User: The target is a DUF3168 domain-containing protein from Sphingomonas, and the binder is a 65-residue minibinder.

Target: MSDSRWVRDIRVYCPVAPPTLAALIAGDPGAVERDATAAPLLAILRTPPLGDFGRYREVVELAIGYEGFRPDEGAVPTLGAVGEASWSPTVILTAIYDAEADVAALADALLAAHPWDVPVIAVSEPYRLLVRR

Starting binder: SAEKRFKKGVKISKILLKLLKKAGAPEEDLAEYERLLEKFKETREEEAYQEILDYYTDVMRRLRQ

Co-folded model of the target and the binder:
Amino acid sequence: MSDSRWVRDIRVYCPVAPPTLAALIAGDPGAVERDATAAPLLAILRTPPLGDFGRYREVVELAIGYEGFRPDEGAVPTLGAVGEASWSPTVILTAIYDAEADVAALADALLAAHPWDVPVIAVSEPYRLLVRR
Amino acid sequence: SAEKRFKKGVKISKILLKLLKKAGAPEEDLAEYERLLEKFKETREEEAYQEILDYYTDVMRRLRQ
């Protein structure tokens, strides 16, 4: 019979330098820790109670890719030009935490540290994470 | 620009200091963090900034019981 934890996740879409993405693709996930943009966001995401699975701590999921976008008039893009489509090397950093945990200070810190004009940071509704009994 | 990256790094370092204080970090750890922050402000070196991030993580790991 399986049990579950009632959890949320926080998901940070983070621009990274092109050499960081290249290293990640080559199989060096530690490159994310050395990226000037991702490193401080990752430090915040590794802060309790984020990523606490008891015996495993500082759990962060990493996905790699690109974010496509077209800046419009009035945008202050980190990458790209107004009116032109761009693809930004991007990682997605996700930490799971107990749904009842108060992470407001950490979420505020992530927003303040994020480099984008319009940050993309999502917090889920509560959901069940299955666990072994 | 280099100046913009430096100012951003200082801003982030101050945000992390607030998180350490909220987490109840001992005064000696806060004092060491502030020493590292002053070192970064004086040198503007990326290595000094990375040292701040590493120390933040180290303190947070030690606070977990």

What does the site look like?

Reply: It is a largely nonpolar helical surface, including target Pro40, Ala43, Ile44, Leu106 and Ala109, bordered by loops carrying Thr47 and Glu58. The binder meets it with helices 1 and 3. All structures and binding effects here are computed, not measured. Each variant is compared with the baseline, the best design so far.

User: Does the I52V variant bind more tightly than the starting design?

Reply: No, it is predicted to bind about as tightly. Neither side chain at this helix 3 position keeps a hold on the target, and Ile52 stays.

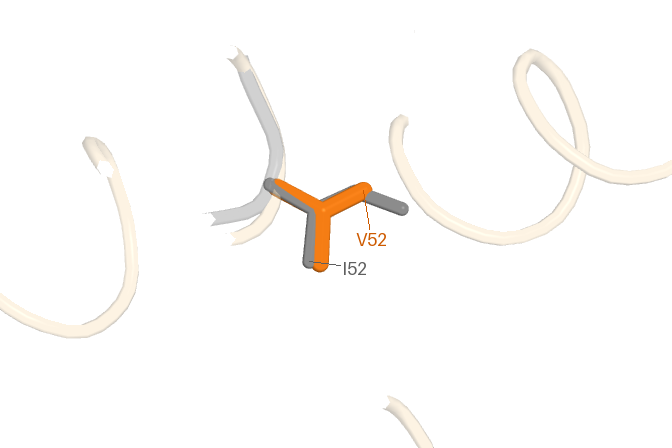
I52V, with no target residue near enough to draw; close-ups show the old side chain in gray, the new in orange and target residues in blue. Dashes in these pictures mark polar contacts in a single prediction; the discussion ignores those that don't recur across predictions.

User: Is L53I bad news for binding?

Reply: No, the prediction is good news, and this becomes the baseline. Both residues sit against target Ala39 and Pro40 from helix 3, so isoleucine's branching may simply fit better. Binder Gln50 also gains a hydrogen bond to the backbone of target Glu33.

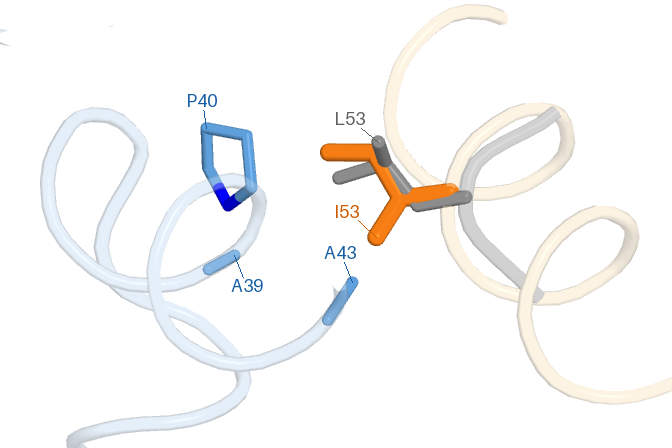
L53I with target Ala39, Pro40 and Ala43.

User: Does I15V improve binding, or is it a liability?

Reply: Neither; it is predicted to be neutral, so Ile15 stays. On helix 1, isoleucine covers target Ala109 and Ala112, while the shorter valine keeps only Ala109, apparently at little cost.

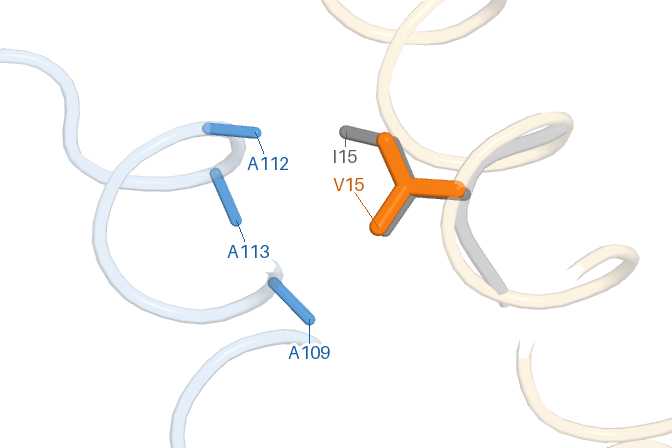
I15V with target Ala109, Ala112 and Ala113.

User: Does K8Q bind more tightly than the baseline?

Reply: No, modelled binding is about the same, and the baseline stands. Lys8 on helix 1 hydrogen-bonds to the backbone of target His114, which glutamine only brushes. A new bond from binder Lys11 to the backbone of target Ala112 may compensate.

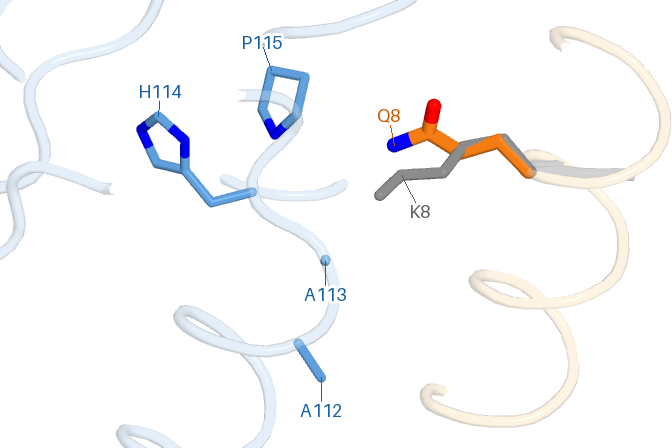
K8Q with target Ala112, Ala113, His114 and Pro115.

User: Is I53Y bad news?

Reply: Yes, predicted binding is far worse. Tyrosine still meets target Ala39 and Pro40, but binder Ile12 loses Pro40 and binder Gln50 loses its hydrogen bond. The ring is probably too bulky to let its neighbours settle.

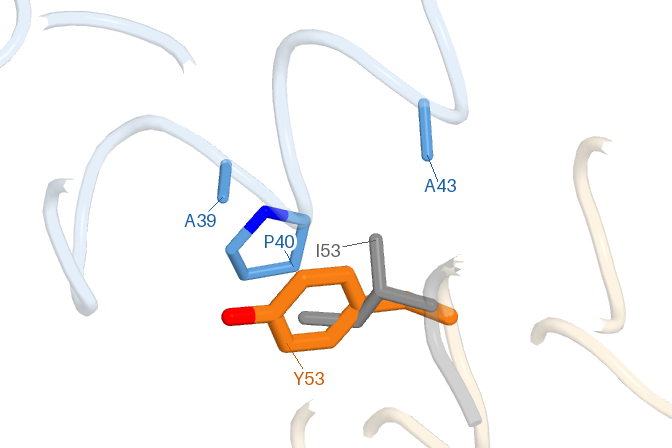
I53Y with target Ala39, Pro40 and Ala43.

User: Is R61E an improvement or a liability?

Reply: It is a predicted liability. Arg61 on helix 3 forms a salt bridge with target Glu58. Glutamate puts a negative charge beside that same acid, likely turning attraction into repulsion.

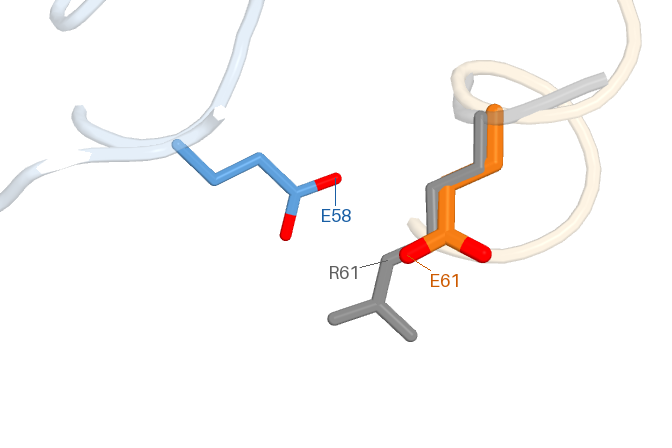
R61E with target Glu58.

User: Does K8Q/Y49F/M60Q/R64S bind more tightly than the baseline?

Reply: Yes, it is predicted to, and all four mutations carry forward. Gln8 hydrogen-bonds to the target backbone at Ala113 instead of His114, and binder Lys11 bonds to it at Ala112. On helix 3, Phe49 rests on target Pro40, which tyrosine only grazed, and Gln60 keeps methionine's contact with target Thr47. Ser64 gives up most of arginine's contact with target Pro48 and Arg57, but removes a positive charge near the latter. No single mutation can take the credit.

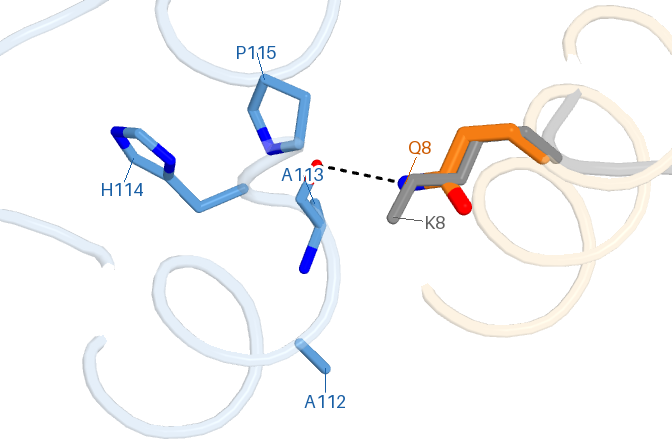
K8Q with target Ala112, Ala113, His114 and Pro115.

User: Is L19W bad news for binding?

Reply: Yes, the computed loss is large. Leu19 on helix 1 nestles against target Ala105, Leu106 and Ala109. Tryptophan trades Ala109 for target Thr47, binder Gln60 shifts from Thr47 to other partners, and binder Lys11 and Lys22 lose their contacts. The spot seems too small for it.

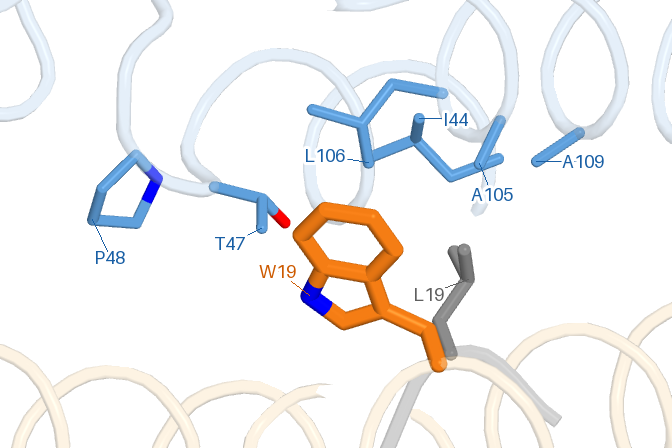
L19W with target Thr47, Ala105, Leu106 and Ala109.

User: Does Q8R/I15A/K22R/I53L help binding or hurt it?

Reply: Neither, by prediction, so the baseline stays. Arg8 moves its backbone hydrogen bond to target His114 and adds contact with Pro115, while Ala15 loses most of isoleucine's packing. Arg22 still meets target Ala105, and Leu53 still meets target Ala39 and Pro40, though binder Lys11 and Gln50 lose their hydrogen bonds. Gains and losses may cancel.

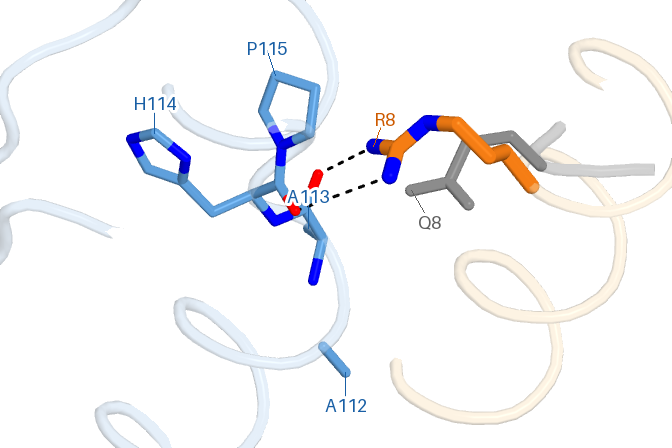
Q8R with target Ala113, His114 and Pro115.

User: Does R5E/Q50M/Y56A/R61L bind more tightly?

Reply: No, it is expected to bind far less tightly. Ala56 loses tyrosine's packing against target Ala43 and its hydrogen bond to Thr47, and Leu61 loses the salt bridge to target Glu58. Met50 swaps a backbone hydrogen bond for contact with target Arg34, Asp35 and Ala36, while binder position 5 has no lasting contact either way. The losses at 56 and 61 are plausible causes, but this variant cannot separate them.

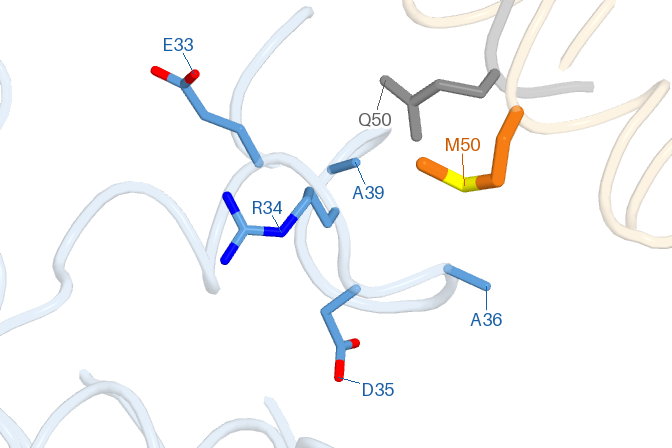
Q50M with target Glu33, Arg34, Asp35 and Ala36.

User: Is Q8M/I15L/L19N/Y56M bad news?

Reply: Yes, predicted binding is far worse. The binder cannot be placed reliably, so its new contacts are unknown. Putting polar asparagine where Leu19 meets nonpolar target residues may contribute, as may removing binder Tyr56's ring and hydroxyl.

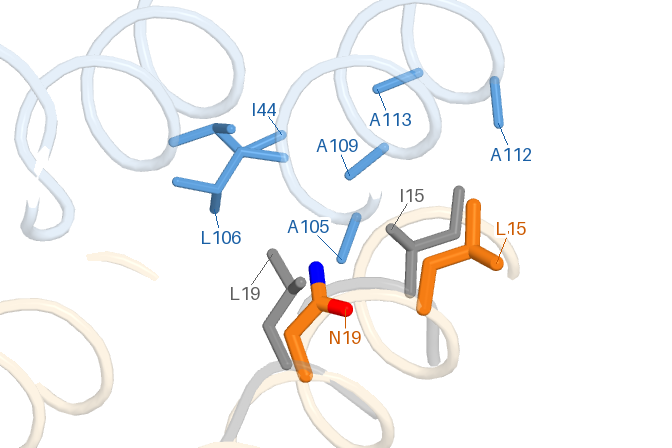
L19N and I15L, overlaid on the baseline's pose, with target Ile44, Leu106, Ala109 and Ala112.

User: Does L19V improve binding, or is it a liability?

Reply: It is a large predicted liability. Valine keeps target Leu106 but loses Ala105 and Ala109, and binder Lys22 also lets go of Ala105. Being nonpolar is apparently not enough without leucine's reach.

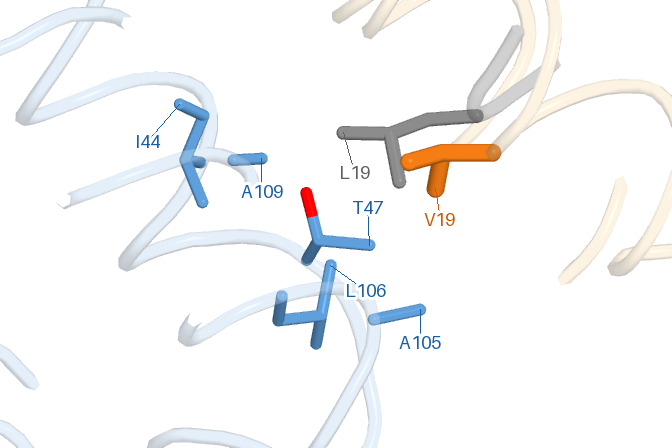
L19V with target Ala105, Leu106 and Ala109.

User: Does I53D bind more tightly than the baseline?

Reply: No, far less tightly in the prediction, with no dependable pose to read contacts from. Isoleucine covers target Ala39 and Pro40, and burying a charge against those nonpolar side chains would probably be costly.

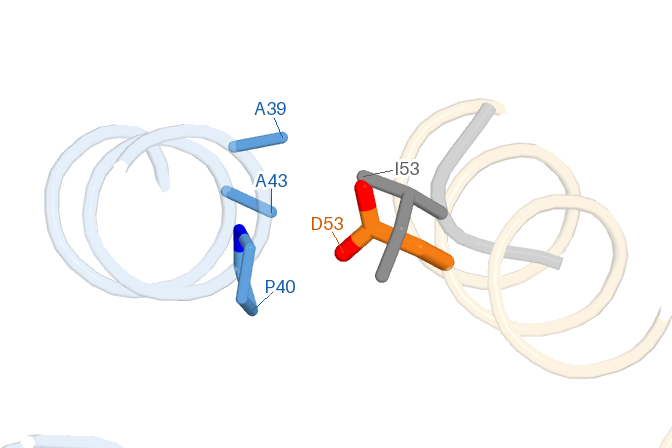
I53D with target Ala39, Pro40 and Ala43.

User: Is Q50F bad news?

Reply: No, it is good news for predicted binding, and this is the new baseline. Glutamine's hydrogen bond to the backbone of target Glu33 gives way to a ring lying across Arg34, Asp35, Ala36 and Ala39. Binder Ile53 loses target Ala39, while binder Ile15 gains target Ala113. Broad packing seems worth more here than the hydrogen bond.

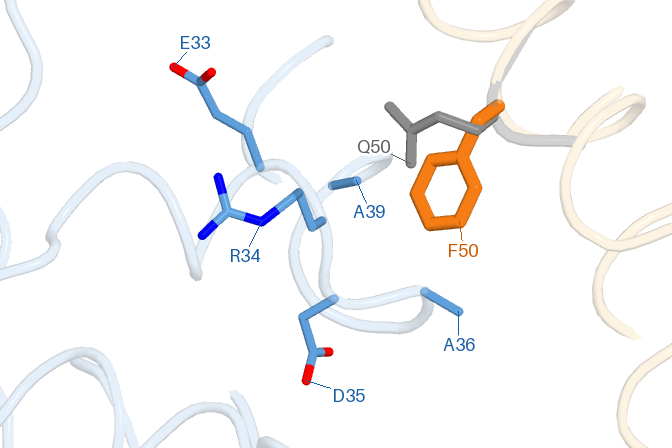
Q50F with target Glu33, Arg34, Asp35, Ala36 and Ala39.

User: Is Y56N an improvement or a liability?

Reply: A liability, with a large drop in computed binding. Tyr56 on helix 3 leans on target Ala43 and hydrogen-bonds to Thr47. Asparagine hardly reaches Ala43, and binder Gln60 loses Thr47 too. Although polar, asparagine looks too short to do either of tyrosine's jobs.

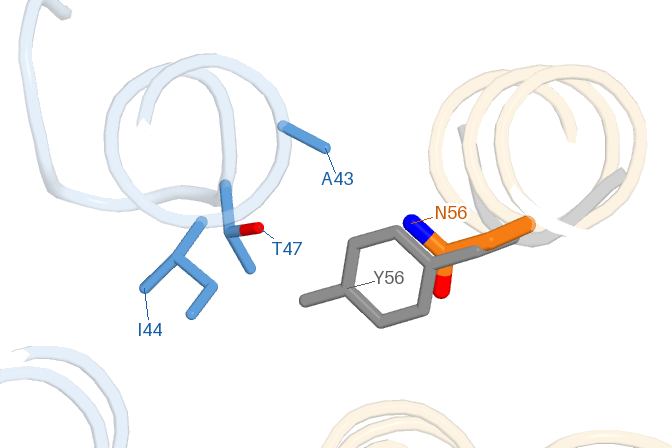
Y56N with target Ala43, Ile44 and Thr47.

User: Does F50V bind more tightly?

Reply: No, it is modelled as binding far less tightly. Valine keeps none of the ring's contacts with target Arg34, Asp35, Ala36 and Ala39, suggesting that a small side chain cannot span the gap.

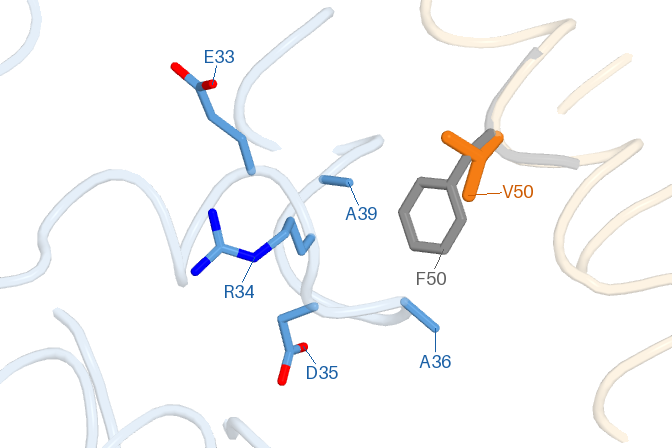
F50V with target Arg34, Asp35, Ala36 and Ala39.

User: Is L19M bad news for binding?

Reply: Yes, predicted binding is worse. Methionine meets target Ala105, Leu106 and Ala109 just as leucine does, so the contacts do not explain it. Its more flexible chain may cost more to hold in place.

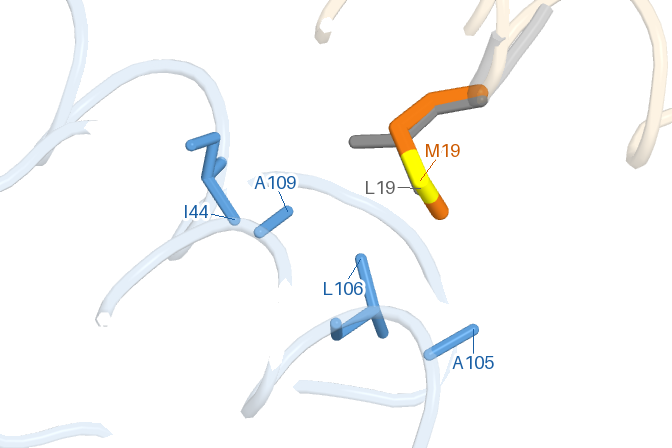
L19M with target Ile44, Ala105, Leu106 and Ala109.

User: Does K22R improve binding, or is it a liability?

Reply: Neither; the computed effect is neutral, and Lys22 stays. Both long, positive side chains reach from helix 1 to target Ala105.

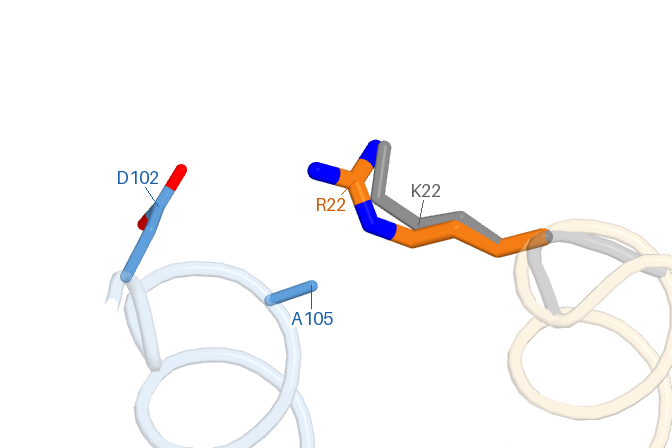
K22R with target Asp102 and Ala105.

User: Does K11I/E46A/F49E/F50L bind more tightly than the baseline?

Reply: No, it is predicted to bind less tightly. Ile11 loses the backbone hydrogen bond to target Ala112, and binder Gln8 loses its own to Ala113. Ala46 gives up a faint contact with target Ala36, Glu49 leaves target Pro40, and Leu50 only skims the patch that phenylalanine covers. Any of these losses could contribute.

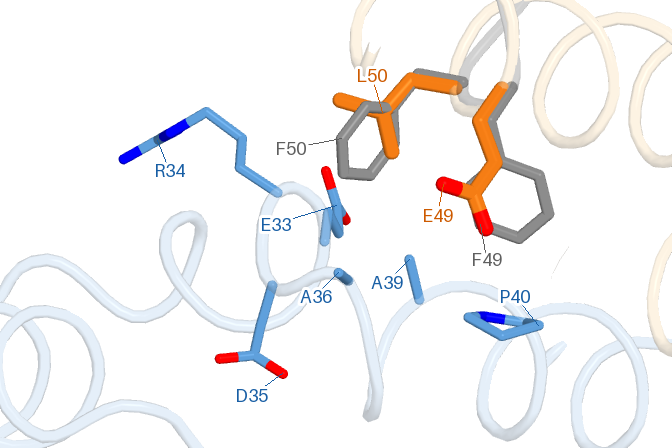
F50L and F49E with target Arg34, Ala36, Ala39 and Pro40.

User: Which design is best overall?

Reply: The one carrying K8Q/Y49F/Q50F/L53I/M60Q/R64S. It is predicted to bind far better than the start, with a confidently modelled interface.

Final binder: SAEKRFKQGVKISKILLKLLKKAGAPEEDLAEYERLLEKFKETREEEAFFEIIDYYTDVQRRLSQ

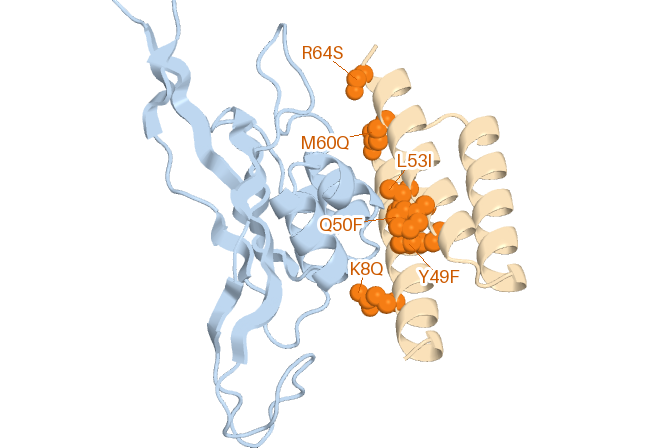
The final complex, with the target in pale blue, the binder in pale orange and side chains that differ from the start as orange spheres.

User: What does this target want from a binder?

Reply: The predictions favor closely fitted nonpolar packing, supported by a few polar bonds. On binder helix 1, that means leucine at 19 against target Ala105, Leu106 and Ala109. Binder Ile12 and Leu16 extend that surface, though neither is varied here. On helix 3, they favor phenylalanine at 50 across target Arg34 to Ala36 and Ala39, isoleucine at 53 on target Pro40, tyrosine at 56 for target Ala43 and Thr47, and arginine at 61 opposite target Glu58. Binder Gln8, Phe49, Gln60 and Ser64 are supported only as a group, while positions 8, 15, 22 and 52 tolerate the single mutations tried.

The predictions argue against a bulkier, shorter or more flexible side chain at 19, a large ring or negative charge at 53, a small side chain at 50 or 56, and an acid facing target Glu58.